User: The target is an XRE family transcriptional regulator from Nocardioides.

Target sequence: MATPEHVLMSDAIFLSMSGEGRRLRERADVSVPEVAAAAGTDVLTLLRWETGQVLPSGSQSMDWARVVHVLRCREPASHDALDGSCPCS

Starting nanobody, numbered sequentially: QVQLQESGGGLVQPGGSLRLSCTASESIFKLVYVGWYRQISGKERELVARINIFIDTTDYSDSVKGRFTITRDNTKNTVYLQMNSLKRGDTAVYYCNAELVVGDEYYDIWGQGTQVTVSS

Co-folded model of the target and the binder:
Amino acid sequence: MATPEHVLMSDAIFLSMSGEGRRLRERADVSVPEVAAAAGTDVLTLLRWETGQVLPSGSQSMDWARVVHVLRCREPASHDALDGSCPCS
Amino acid sequence: QVQLQESGGGLVQPGGSLRLSCTASESIFKLVYVGWYRQISGKERELVARINIFIDTTDYSDSVKGRFTITRDNTKNTVYLQMNSLKRGDTAVYYCNAELVVGDEYYDIWGQGTQVTVSS
């Protein structure tokens, strides 16, 4: 089952505004360049999204929204829950 | 150092099918992208298909959409390109490519290439 894009984007905006996007990446032990590559963007843009200096918006940030969704699904607590907020396989 | 090994190329008639394989020497989860480029004689290397390993999405060039399918088998560290409805214009050397990050640096890794020839 795939999470709708508008839900992914709304979650990404929240993670950006709260600074939780950075903490999520750090807990996953994934580097900034790796996330930037997976999100199809450069390191500076990624850092600005993660800290809320620039909010993600539009299609150019959709892959980052998917990256943070994947990172949330990798966390042990979310894996055990597997509710509608993280329908991962 | 990650290395890529391709296989599966060959000669096929128009309308035929081939499956290319690309096996990574290390876990595919260390890679960000894995995919296929091709070089048609006299032209520059072009994207055919790739998988974003991190978010599990695929990207295809317009010329192959609907005919080619890229898939992966994580347990074998292998990516496949299923090539159906082949045309003479698909004749090329096909290269497996991976992108990864080690430390703070980006790397492109290329296979040696495998020839695909579509000819009656």

Every structure and outcome here is a computed prediction, and none rests on measurement.

True or false: Y33->M would cost the nanobody some binding.

Advisor: True, it is predicted to lose binding. Y33, in the binder's CDR1, hydrogen-bonds to the backbone of target A37. Methionine has no hydroxyl to offer, and the variant has no reliable pose. The starting design remains the incumbent.

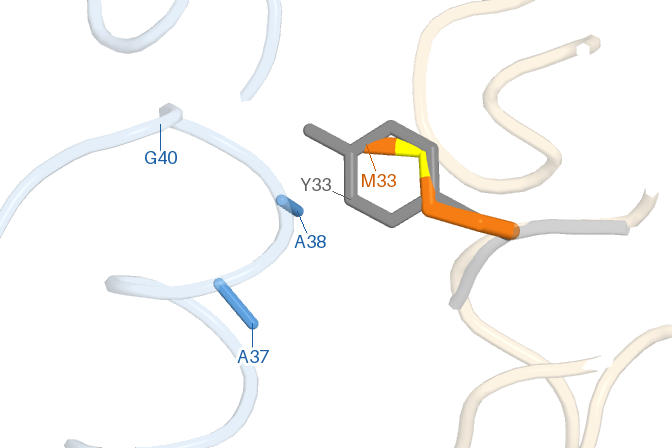
Y33->M beside target A37, A38 and G40, with the old side chain gray, the new one orange and target residues blue. In every panel, a dashed line is a polar contact in that particular model; the discussion ignores those that don't recur across predictions.

User: Does the T57->Q variant hold onto the target as well as before?

Advisor: No, its predicted hold is far weaker. T57 in CDR2 only grazes target R66, and with glutamine the complex cannot be modelled with confidence. So faint a contact hardly explains so large a loss.

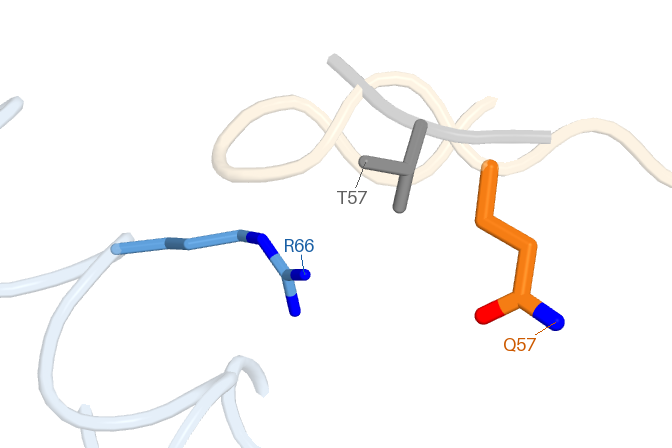
T57->Q with target R66.

User: Is N52->R expected to keep, gain or lose binding?

Advisor: It is likely to lose a great deal. N52 in CDR2 hydrogen-bonds to the backbone of target A38, while the arginine design finds no convincing placement. A short amide probably suits this close approach better than a long, charged side chain.

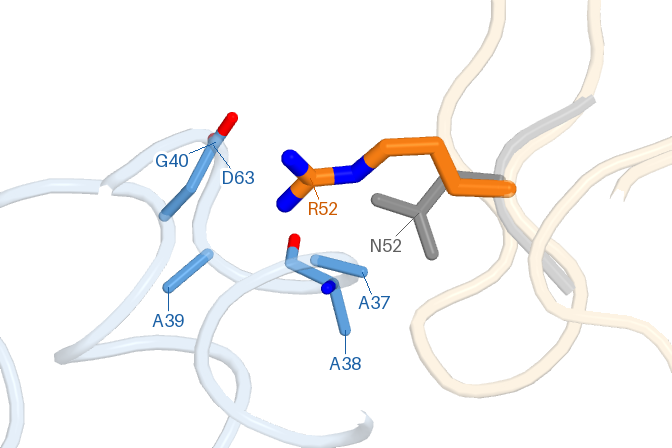
N52->R laid onto the earlier pose, near target A37 to G40 and D63.

User: True or false: F54->L would weaken binding.

Advisor: True, and heavily, by prediction. F54 in CDR2 lies against a mostly nonpolar patch formed by target V30, E34, A38, V67, V70, L71 and R74. With leucine the pose is uncertain. Though hydrophobic, it may lack the breadth to cover that patch.

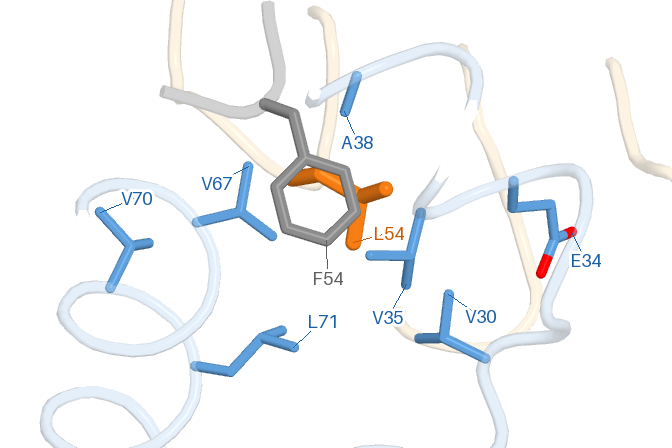
F54->L among target V30, E34, V35, A38, V67, V70 and L71.

User: Does T57->Y hold on as well as the incumbent?

Advisor: No, modelled binding falls sharply. Threonine's light touch on target R66 gives way to a design with no dependable pose. Both replacements are larger than threonine, so room may be limited, or the CDR2 loop may rely on threonine for its shape.

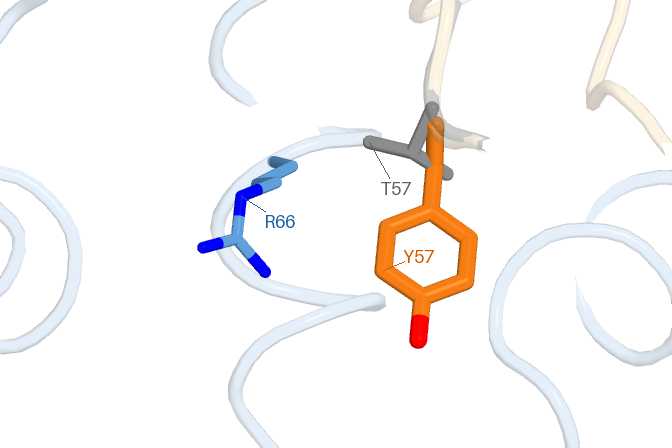
T57->Y laid onto the earlier pose, beside target R66.

User: Should L100->Q keep, gain or lose binding?

Advisor: It is likely to gain, and this design becomes the incumbent. Neither leucine nor glutamine at this CDR3 position touches the target consistently, so contacts don't explain the improvement. An indirect effect on the loop is possible.

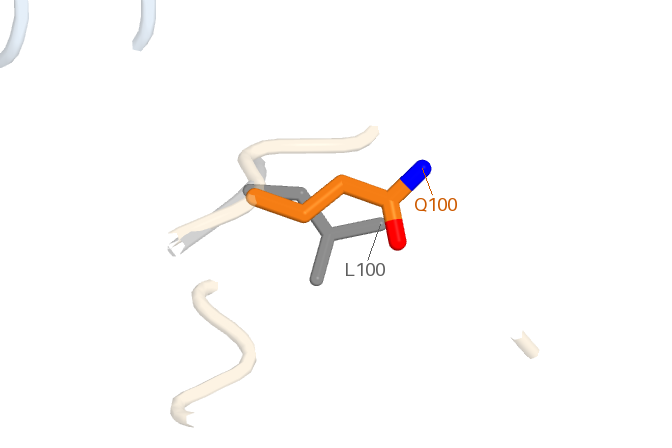
L100->Q, with no target residue near enough to draw.

User: True or false: V101->N would cost the new incumbent some binding.

Advisor: True, the predicted loss is large. V101 in CDR3 rests against P33 and E34 on a target helix, and the asparagine design has no trustworthy pose. A polar amide is probably a poor partner for proline's nonpolar ring.

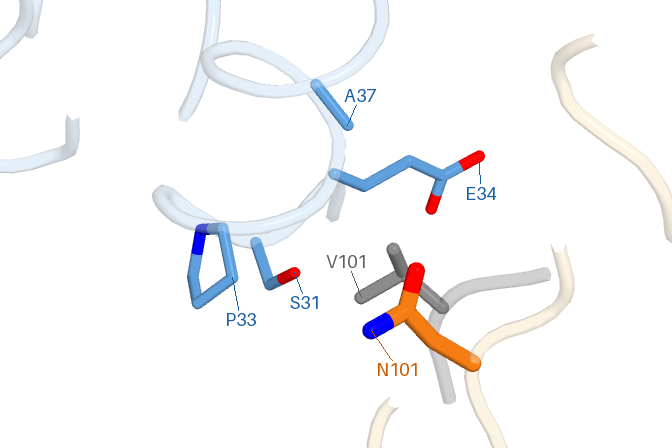
V101->N laid onto the earlier pose, near target S31, P33, E34 and A37.

User: Does F54->H grip the target as well as before?

Advisor: No, it is predicted to grip far less well. Phenylalanine's broad contact with the target's valine-rich patch is replaced by an uncertain pose. Histidine is aromatic but smaller and more polar, which suggests that a ring alone is not enough.

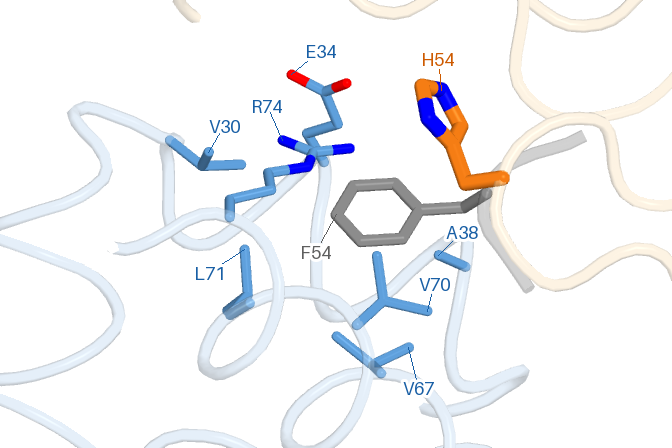
F54->H laid onto the earlier pose, among target V30, E34, A38, V67, V70, L71 and R74.

User: With Q100 in the binder, is F54->L expected to keep, gain or lose binding?

Advisor: It is again expected to lose heavily. Phenylalanine bridges two target helices, and leucine once more yields no reliable pose. The CDR3 swap does not appear to make up for the missing ring.

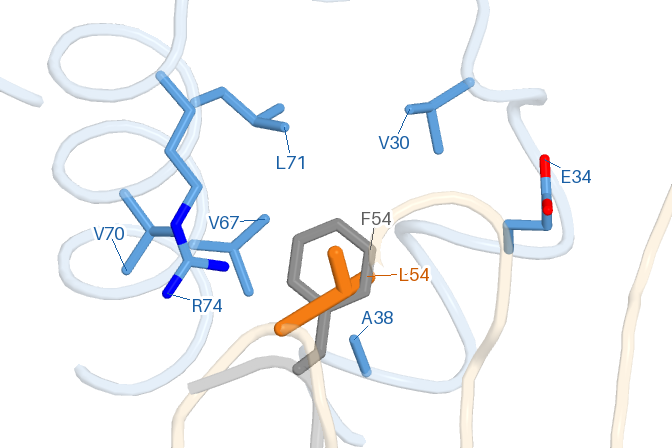
F54->L among target V30, E34, A38, V67, V70, L71 and R74.

User: True or false: V101->A would reduce binding.

Advisor: True, the computed drop is steep. Valine reaches target P33 and E34, whereas the alanine design cannot be placed confidently. Together with the asparagine result, this suggests the position needs both nonpolar character and enough bulk.

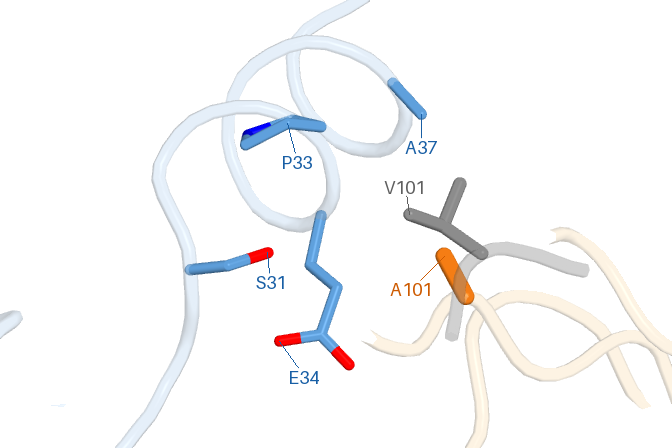
V101->A near target S31, P33, E34 and A37.

User: Does E99->L hold on as well as before?

Advisor: Yes, and even better in the prediction, so it joins L100->Q in the incumbent. E99 in CDR3 has no lasting target contact, while leucine just brushes target A37. That contact is slight, and removing a charge near a nonpolar surface may matter as much.

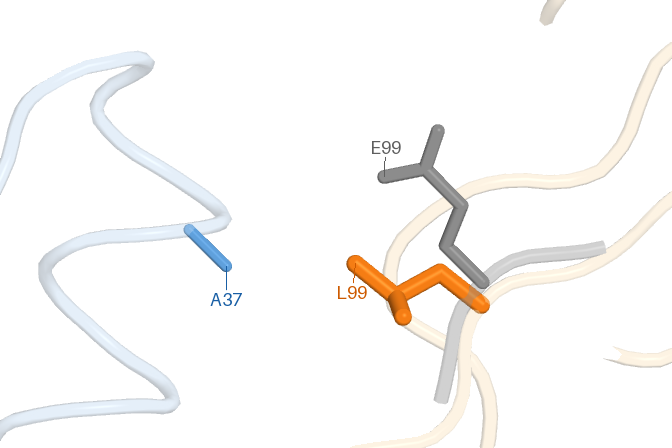
E99->L with target A37.

User: Is G103->T likely to keep, gain or lose binding?

Advisor: It is likely to lose binding. The backbone of G103 in CDR3 hydrogen-bonds to S31 in a target loop, and threonine keeps that bond. The contacts therefore don't explain the loss, though a branched side chain may strain a turn that glycine makes easily.

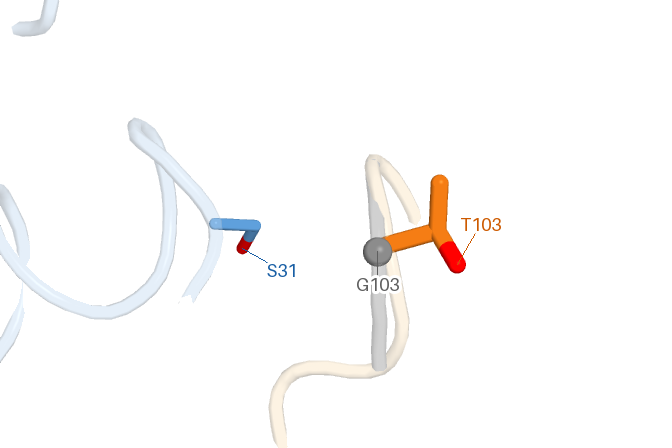
G103->T with target S31.

User: True or false: V32->N would give up some binding.

Advisor: True, and the predicted cost is large. V32 in CDR1 sits against target A37 and A38. Asparagine trades that packing for a hydrogen bond to the backbone of target E34, and binder F54 loses its own contact with E34. The new bond apparently cannot replace a nonpolar fit against the two alanines.

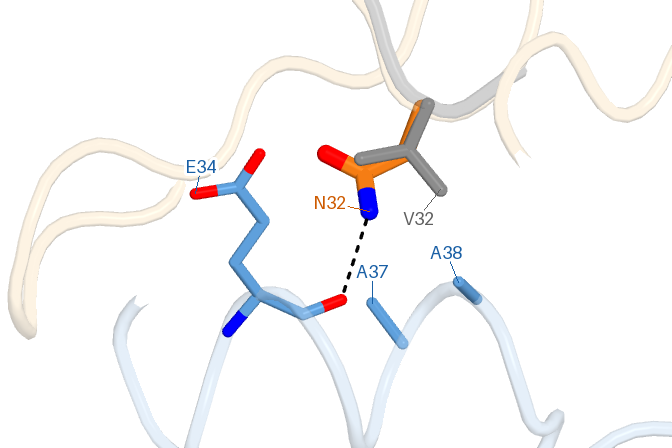
V32->N near target E34, A37 and A38.

User: Does Y33->F stay on the target as well as the incumbent?

Advisor: No, its modelled binding is much weaker. Without the hydroxyl, the hydrogen bond to the backbone of target A37 dwindles to a faint touch, and binder F54 also loses target V70. Since methionine fares poorly too, and the ring is kept here, the hydroxyl seems essential.

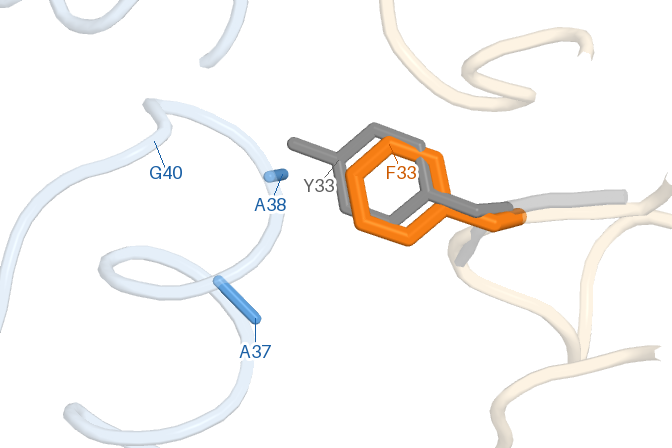
Y33->F beside target A37, A38 and G40.

User: Would F54->W keep, gain or lose binding?

Advisor: It is predicted to gain, and it enters the incumbent alongside E99->L+L100->Q. Tryptophan retains target V30, E34, A38, V67 and L71 but gives up V70 and R74, so the gain does not come from reaching more residues. Its larger ring may fill the core of the patch better, consistent with the losses for the smaller leucine and histidine.

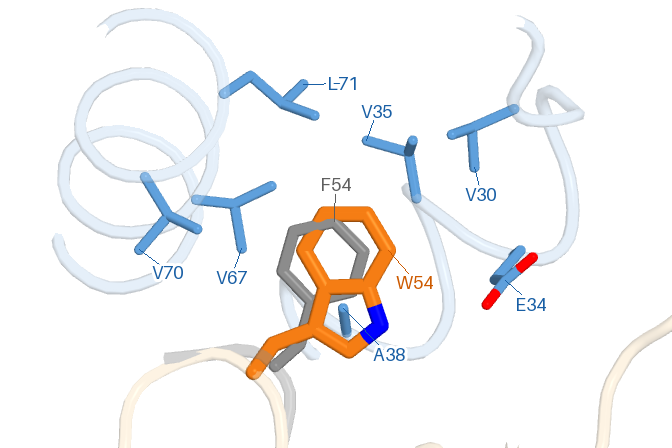
F54->W among target V30, E34, V35, A38, V67, V70 and L71.

User: True or false: G103->L would cost some binding.

Advisor: True, a loss is predicted. Glycine's backbone hydrogen bond to target S31 disappears, and leucine makes no stable contact in its place. Threonine loses ground even with that bond intact, so the shared cause may be that this loop needs glycine's flexibility.

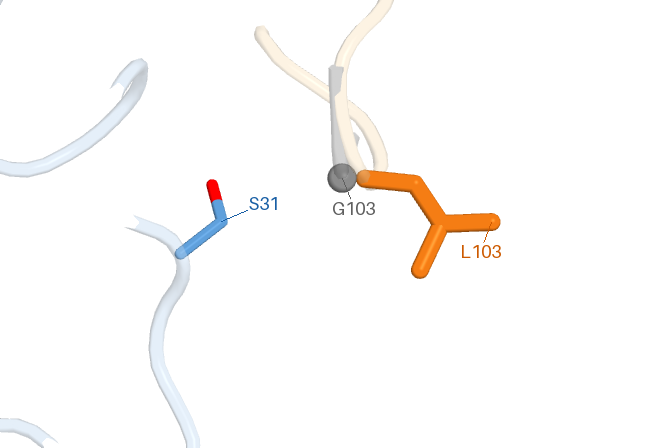
G103->L with target S31.

User: Does F29->T hold on as well as before?

Advisor: Yes, about as well by prediction. Neither residue at this CDR1 position keeps up a contact with the target. Elsewhere, binder W54 gains a hydrogen bond to target E34, but with no clear overall benefit the incumbent keeps F29.

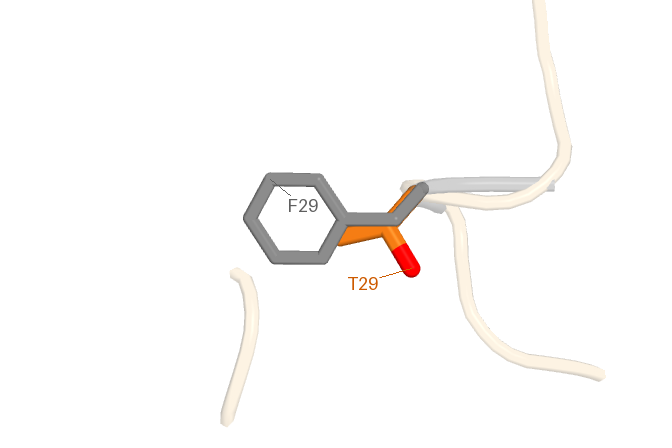
F29->T, with no target residue near enough to draw.

User: Which design is best overall?

Advisor: The one carrying F54->W+E99->L+L100->Q. Its predicted binding is far better than that of the starting nanobody, and its interface is modelled with confidence.

Final sequence: QVQLQESGGGLVQPGGSLRLSCTASESIFKLVYVGWYRQISGKERELVARINIWIDTTDYSDSVKGRFTITRDNTKNTVYLQMNSLKRGDTAVYYCNALQVVGDEYYDIWGQGTQVTVSS

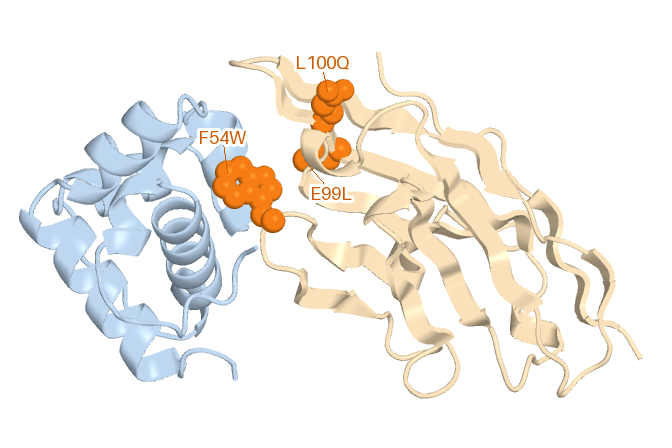
The whole final complex, with the target pale blue, the binder pale orange and the side chains that differ from the start as orange spheres.

User: What does this target want from a binder?

Advisor: The predictions favor nonpolar cover for two target helices, held in place by hydrogen bonds involving the backbone. Binder position 54 needs a large hydrophobic aromatic against target V30, E34, A38, V67 and L71, with tryptophan ahead of phenylalanine. Valine suits binder position 32, against target A37 and A38, and position 101, against target P33 and E34. Binder I55 rests on target D63, R66 and V67, and binder Y106 on target P33, though neither is tested by a swap.

For polar anchors, the predictions favor binder Y33 and N52, which bond to the backbone of target A37 and A38, and G103, whose own backbone bonds to target S31. The binder's CDR3 also does better with leucine at 99 and glutamine at 100, despite little or no direct contact.

In the binder, the predictions argue against smaller side chains at 54, asparagine in place of either valine, alanine at 101, removal of the hydroxyl at 33, and added bulk at 52, 57 or 103.